Nanobody edits against a Trichoplax CARD protein

The target was a CARD domain-containing protein from Trichoplax, possibly represented here by just one domain.

Target sequence: MVLSKYITDIIDKEYPQILSDVPLVDIVFDLRSIGLISDDEVDKLKDGCQSNKERIFHFIKILKSRSDDNYFQFCCILKDSQVTHIQDLGRKLEIEANASRNERDNLTSRNQATSSRTKASKSNI

Starting nanobody: QVQLVESGGGLVQAEGSLRLSCLVSGDLFDNALLGWYRQAPGKQREFVARIASDGSTRYADSVRGRFTISKDNSKKTLYLQMGSLQPEDTAVYYCRLLSNQEYWGQGTQVTVSS

Here is the predicted structure of the unmutated complex.
Amino acid sequence: MVLSKYITDIIDKEYPQILSDVPLVDIVFDLRSIGLISDDEVDKLKDGCQSNKERIFHFIKILKSRSDDNYFQFCCILKDSQVTHIQDLGRKLEIEANASRNERDNLTSRNQATSSRTKASKSNI
Amino acid sequence: QVQLVESGGGLVQAEGSLRLSCLVSGDLFDNALLGWYRQAPGKQREFVARIASDGSTRYADSVRGRFTISKDNSKKTLYLQMGSLQPEDTAVYYCRLLSNQEYWGQGTQVTVSS
Repeated sequence: MVLSKYITDIIDKEYPQILSDVPLVDIVFDLRSIGLISDDEVDKLKDGCQSNKERIFHFIKILKSRSDDNYFQFCCILKDSQVTHIQDLGRKLEIEANASRNERDNLTSRNQATSSRTKASKSNI
Repeated sequence: QVQLVESGGGLVQAEGSLRLSCLVSGDLFDNALLGWYRQAPGKQREFVARIASDGSTRYADSVRGRFTISKDNSKKTLYLQMGSLQPEDTAVYYCRLLSNQEYWGQGTQVTVSS
């Protein structure tokens, strides 16, 4: 399963804030509970990295290899935080993804409607 | 289908205790992030507590030391033991299961009188 391009673009845009604010060590078991990371990946992210920069780098690789549902679940986990900046990051990541999805859905519906009209015209000819 | 049914709410005096239960029907209970949330009138729903599949727990600062989340996998039931209740704890309490998607219960009312 590969993460949608519009979500990957958001992750790349927000990478500095993700690096700064995501408390990865604190949430590895939450991430494991929803299946976003495996048991081996818990061990890697908790104890197998020399820096937070390395930890976030590995996590982002994992996140990009998962489903869009996992991304939104990650946002939910952040929104539960008692630290205002972390909660705000979770909300921001979710809002940006929903806005981009809605914009893409509108364009796809318009394109599908146009394509269906074009296909119907071709068939009649 | 996954259904979550909360129970154990009611009216209690300040400094009292209540135990909430959330019975989960379906097969997602064992491998999910489970939690309690609450919504007071005119306020947004807020996090109260969660428990991961490995048993690790997390609490909102406002309830830490007073509330205890737990679960019984054999009974497919999530619990919230609420102690030292204050009027500020008055809210509808919701059970949430987070797995491949988010599932919510209907809520149970907790009212703490002064």

The site was mostly helical, with acidic Asp26, Asp30 and Asp80, polar Ser33 and Gln73, and nonpolar Ile34 and Ile77. All structures and effects on binding were computed, so they are plausible estimates rather than measurements. Numbering runs sequentially along each chain, without an antibody scheme. Every edit was made in the binder, and each trial was compared with the parent, the best design up to that point.

Trial 1. A32T in CDR1 with R50Y in CDR2 was predicted to be strongly damaging, and the variant could not be placed reliably. Binder Ala32 had only grazed target Ser33, but binder Arg50 had formed salt bridges with target Asp30 and Asp80 and a hydrogen bond to the Ile77 backbone. Losing that positive charge was a plausible cause.

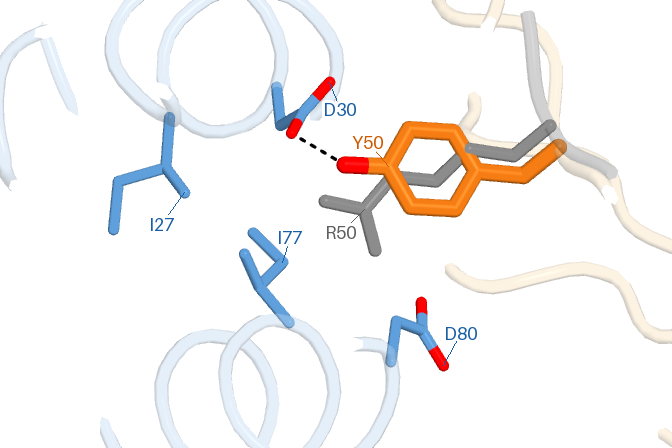
R50Y near target Ile27, Asp30, Ile77 and Asp80, with the old side chain gray, the new one orange and target residues blue. The close-ups each come from a single predicted structure, whose polar contacts are dashed; the text counts only contacts that most of the models share.

Trial 2. For D54G and R58N in CDR2 with R96Y in CDR3, the predicted effect was strongly negative, leaving the binding mode uncertain. Binder Asp54 had rested against target Phe29, Arg58 had hydrogen-bonded to the target's Asp26 backbone, and Arg96 had paired with target Asp80. Removing arginines probably suited this acidic surface poorly.

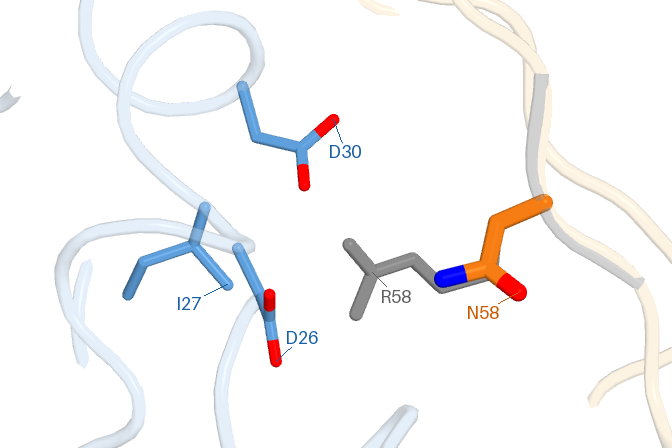
R58N, laid onto the parent's pose, near target Asp26, Ile27 and Asp30.

Trial 3. A52L in CDR2 with E102R in CDR3 was predicted to be highly damaging, and no dependable complex emerged. Binder Ala52 had lightly touched target Phe29, Asp30 and Ser33, while binder Glu102 had grazed target Cys76. These faint contacts did not explain the result, although crowding or the charge reversal could have contributed.

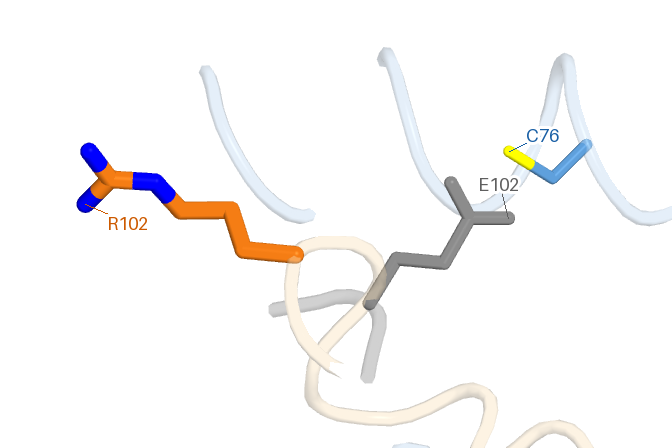
E102R, laid onto the parent's pose, near target Cys76.

Trial 4. R50L with R96H had a large negative predicted effect, with no trustworthy placement. Both binder arginines had formed salt bridges to target Asp80. Leucine is uncharged and histidine is mostly neutral, so the aspartate presumably lost its charged partners.

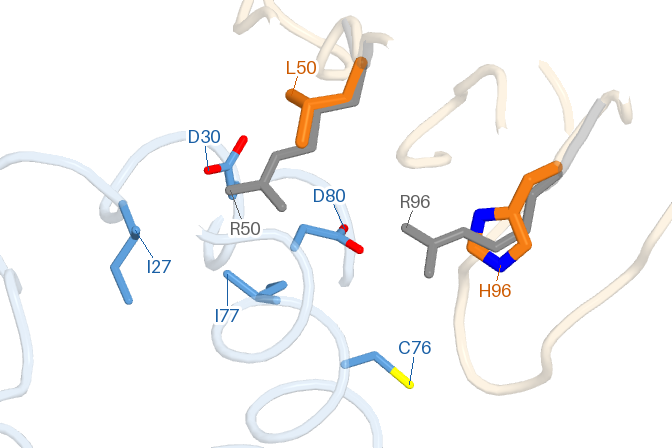
R50L and R96H, laid onto the parent's pose, near target Asp30, Cys76, Ile77 and Asp80.

Trial 5. R58G with N100A in CDR3 was predicted to be damaging, and the pose became uncertain. Glycine could not reproduce the hydrogen bond from binder Arg58 to the target's Asp26 backbone. Binder Asn100 had bonded to target Gln73 through its own backbone, which alanine retains, making R58G the likelier but unproven cause.

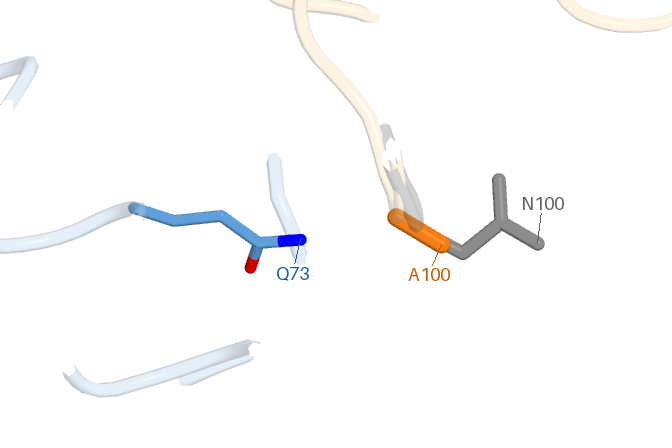
N100A near target Gln73.

Trial 6. The predicted effect of R50Y with S53T in CDR2 was strongly negative, again without a reliable complex. Binder Ser53 had hydrogen-bonded to target Ser33 through both backbone and side chain. Threonine kept the hydroxyl, whereas tyrosine could not supply the salt bridges to target Asp30 and Asp80, so suspicion fell mainly on R50Y.

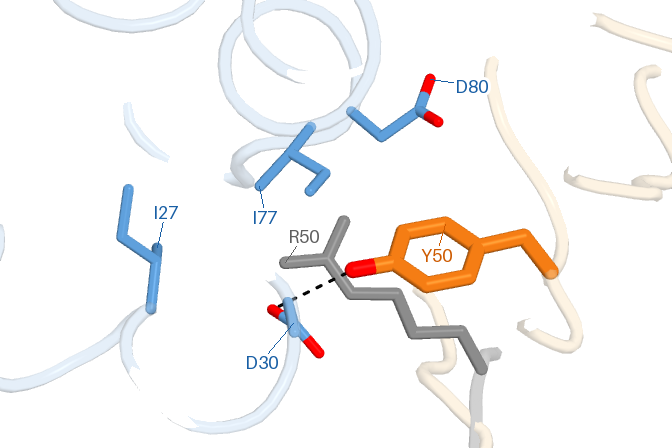
R50Y near target Ile27, Asp30, Ile77 and Asp80.

Trial 7. L33K alone, in CDR1, was predicted to be severely damaging, and no convincing pose remained. Binder Leu33 had lain against target Asp30 and Ile77. Despite the nearby acids, lysine may have put a charge where a compact, nonpolar side chain fitted better.

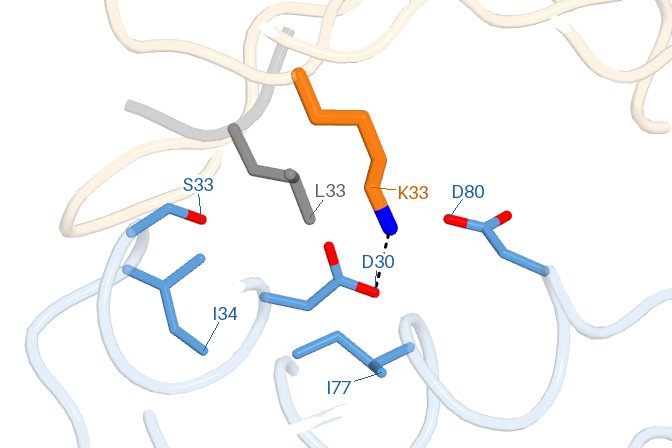
L33K near target Asp30, Ser33, Ile34, Ile77 and Asp80.

Trial 8. L33R also had a strongly negative predicted effect, with the placement unresolved. Arginine, like lysine, was longer and far more polar than the leucine beside target Ile77. Together, these single edits suggested that an acidic site does not welcome positive charge at every position.

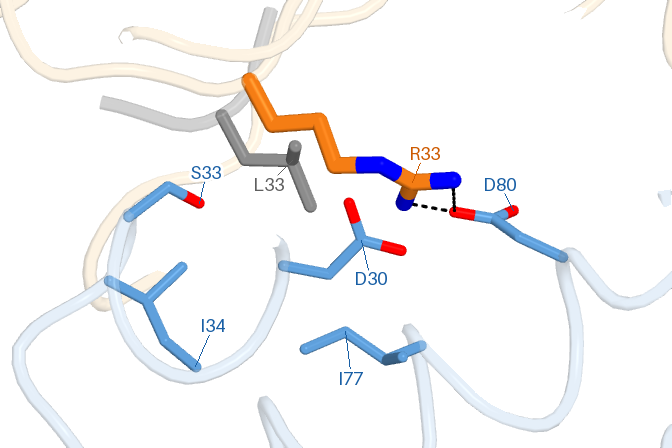
L33R near target Asp30, Ser33, Ile34, Ile77 and Asp80.

Trial 9. N31S in CDR1 was predicted to be advantageous and was carried forward. Both the old and new side chains only brushed target Ser33, and binder Arg50 lost its hydrogen bond to the target's Ile77 backbone. The contacts therefore did not explain the gain.

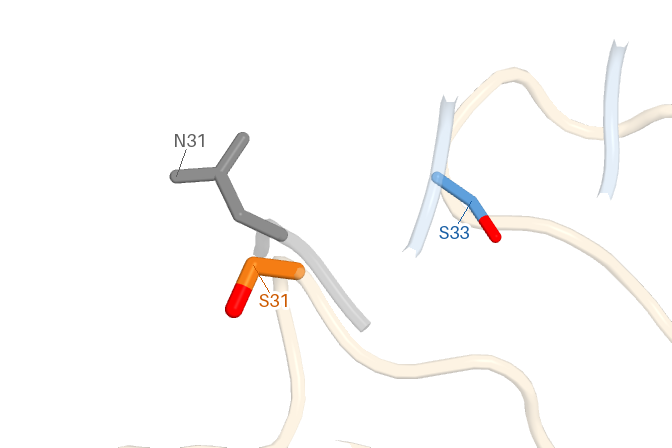
N31S near target Ser33.

Trial 10. D54T with the CDR3 edits N100A and Q101N was predicted to be damaging. Binder position 54 traded its contact with target Phe29 for a faint one with Ser33. Binder Ala100 exchanged the backbone bond to target Gln73 for bonds to Asp69 and Arg101, and lay against Phe72. Binder Asn101 bonded to target Arg101, where glutamine had grazed Gln73. However, binder Arg96 lost its salt bridge to target Asp80, which may have offset these additions.

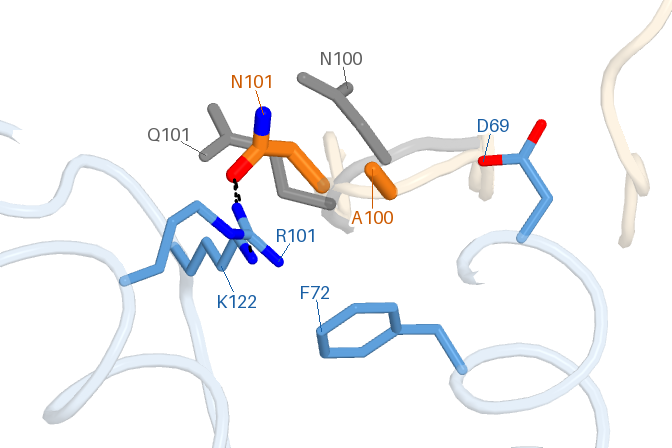
N100A and Q101N, with the old binder laid onto the new pose, near target Asp69, Phe72 and Arg101.

Trial 11. For L98T and N100A, both in CDR3, the predicted effect was positive, and this variant became the parent. Binder Leu98 had rested on target Gln73 and Cys76; threonine lay against Phe72 and Gln73 and made a backbone hydrogen bond to Gln73. Binder Ala100 again switched its backbone bonding to target Asp69 and Arg101. The smaller side chains may have let the loop settle, though neither edit was tested alone.

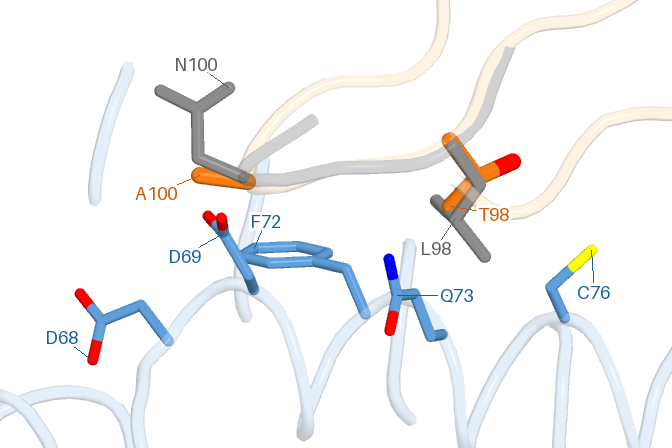
N100A and L98T, with the old binder laid onto the new pose, near target Asp69, Phe72, Gln73 and Cys76.

Trial 12. D54T with S99E in CDR3 was predicted to be strongly damaging. Binder Asp54 now lay against target Ser33, and threonine added a hydrogen bond to that residue's backbone. Binder Ser99 had only skimmed target Asp69, Phe72 and Gln73, but glutamate brought a negative charge close to Asp69. Repulsion was a likely cause, and binder Arg58 also lost its packing against target Asp30.

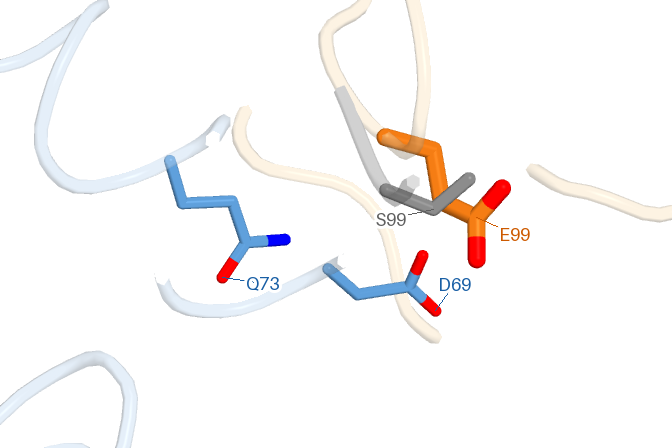
S99E near target Asp69 and Gln73.

Trial 13. Combining D54T, T98I and A100V had a large negative predicted effect. Binder Thr54 again bonded to the target's Ser33 backbone. Binder Ile98 kept the bond to target Gln73 but shifted from Phe72 to Cys76. Binder Val100 pressed against target Asp68, Asp69, Phe72 and Arg101, losing the backbone bond to Arg101. Elsewhere, binder Leu33 moved from target Cys76 to Ile34, and binder Glu102 lost a salt bridge to target Lys79. Added bulk may have displaced CDR3.

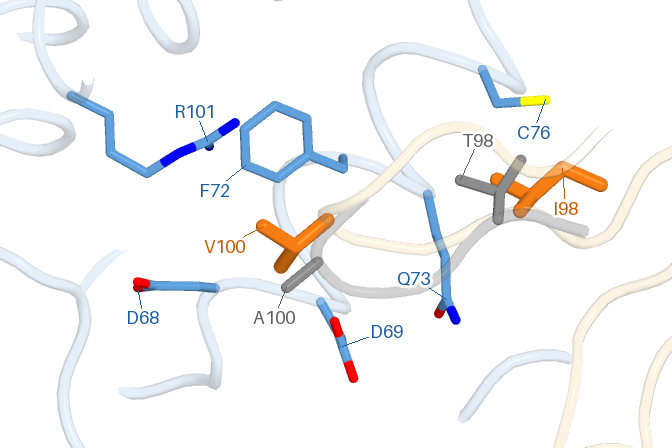
A100V and T98I near target Asp68, Asp69, Phe72, Gln73, Cys76 and Arg101.

Trial 14. R50K with R96Y was predicted to be highly damaging, and the complex could not be modelled with confidence. In the parent, both binder arginines paired with target Asp80, and Arg50 also paired with Asp30. Lysine kept the charge but lacked arginine's broad hydrogen-bonding group; either that difference or the uncharged tyrosine could have been responsible.

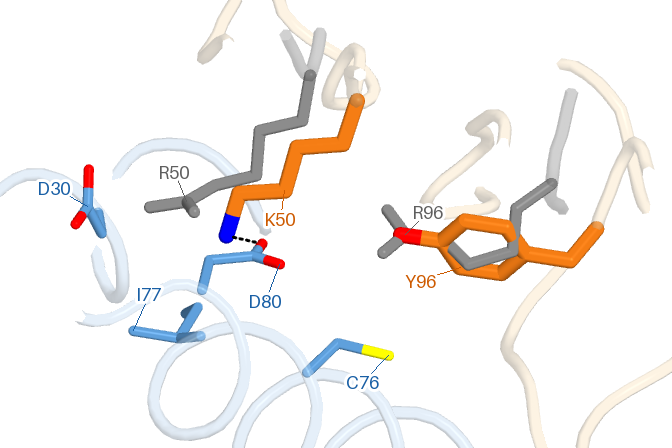
R50K and R96Y near target Asp30, Cys76, Ile77 and Asp80.

Trial 15. The predicted effect of L33F, R50Y and R58Q was strongly negative, with no settled binding mode. Binder Leu33 now sat against target Gln73 and Cys76, and both replaced arginines had formed salt bridges to target Asp30. Lost charge pairing and the larger phenylalanine were both plausible causes.

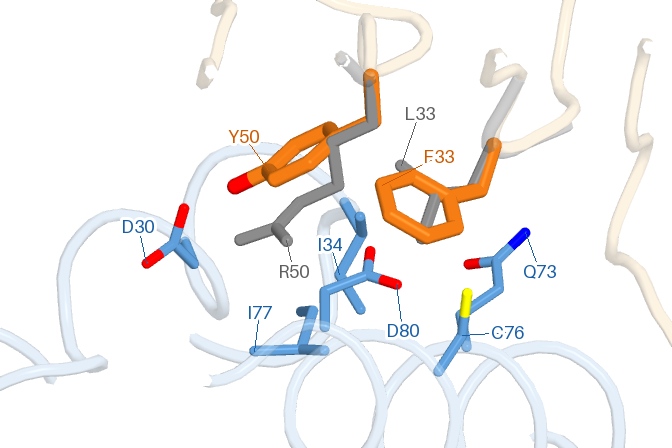
R50Y and L33F, laid onto the parent's pose, near target Asp30, Ile34, Gln73, Cys76, Ile77 and Asp80.

Trial 16. D54T and S56G in CDR2, with Q101N, were predicted to be advantageous and were carried forward. Binder Thr54 kept aspartate's contact with target Ser33 and added backbone and side-chain hydrogen bonds to its backbone. Binder Gly56, like serine, only grazed Ser33, while binder Asn101 turned a faint contact with target Arg101 into a hydrogen bond. Binder Leu33 and Ala52 reached target Ile34, and Arg58 bonded to the target's Asp26 backbone, although Arg58 and Thr98 lost packing against target Asp30 and Phe72, respectively. D54T and Q101N had also appeared in damaging combinations, so any benefit from them seemed to depend on context.

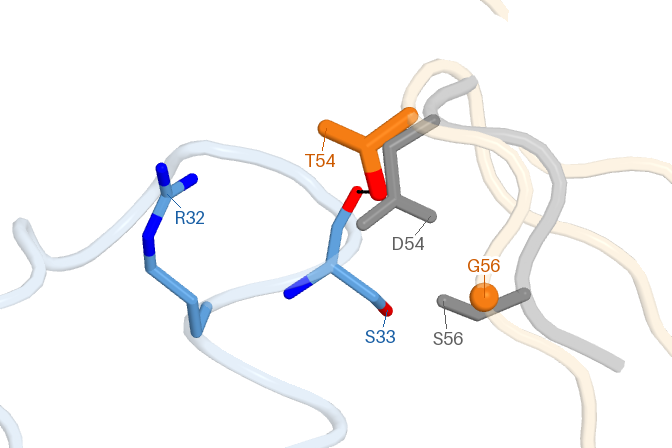
D54T and S56G near target Arg32 and Ser33.

Trial 17. N101S was predicted to be tolerated, with essentially no change, and the parent was retained. Binder Ser101 hydrogen-bonded to target Arg101 as asparagine had, suggesting that either short polar side chain could serve.

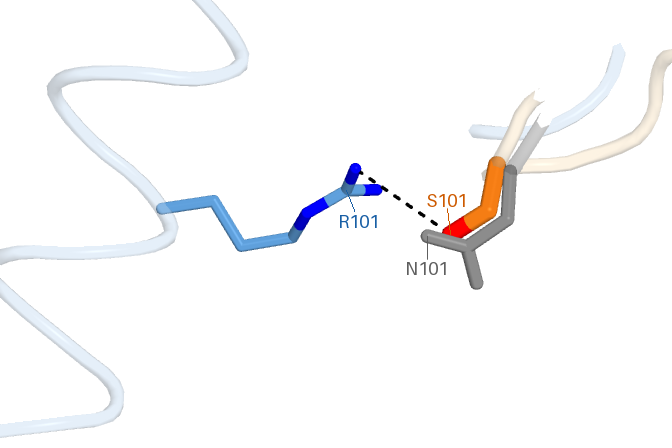
N101S near target Arg101.

The best design came from trial 16 and carried N31S, D54T, S56G, L98T, N100A and Q101N. Its predicted binding was far better than that of the starting nanobody, and its interface was modelled with confidence.

Final nanobody: QVQLVESGGGLVQAEGSLRLSCLVSGDLFDSALLGWYRQAPGKQREFVARIASTGGTRYADSVRGRFTISKDNSKKTLYLQMGSLQPEDTAVYYCRLTSANEYWGQGTQVTVSS

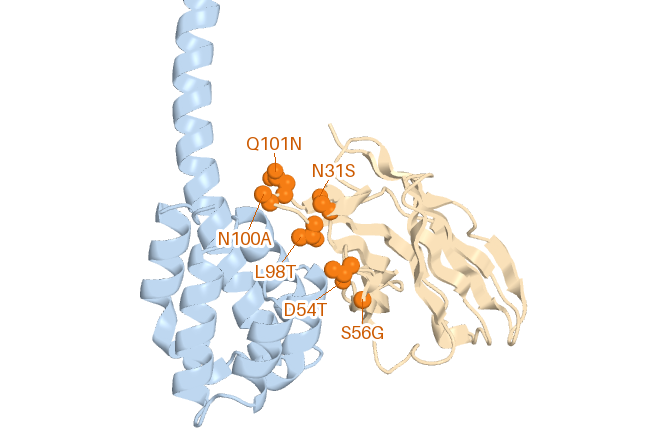
The final complex, with the target pale blue, the binder pale orange and side chains that differ from the start as orange spheres.

The predictions favored binder arginines facing the target's acids: Arg50 bridging Asp30 and Asp80, and Arg58 reaching Asp30 and the Asp26 backbone. Framework Tyr37 and Phe47, never edited, also contacted target Asp80. Every variant replacing binder Arg50, Arg58 or Arg96 fared worse, though none was changed alone, and Arg96 ended near the like-charged target Lys79 without its salt bridge.

Around this core, the predictions favored nonpolar binder Leu33 against target Ile34, Gln73 and Cys76, with small Ala52 and hydrogen-bonding Thr54 beside target Ser33. In CDR3 they favored compact Thr98 and Ala100, whose backbones bonded to the target, asparagine or serine at 101 facing target Arg101, and Glu102 paired with target Lys79. They argued most directly against lysine or arginine at binder position 33 and, from combined edits only, against an acid at 99 or added bulk at 52, 98 and 100.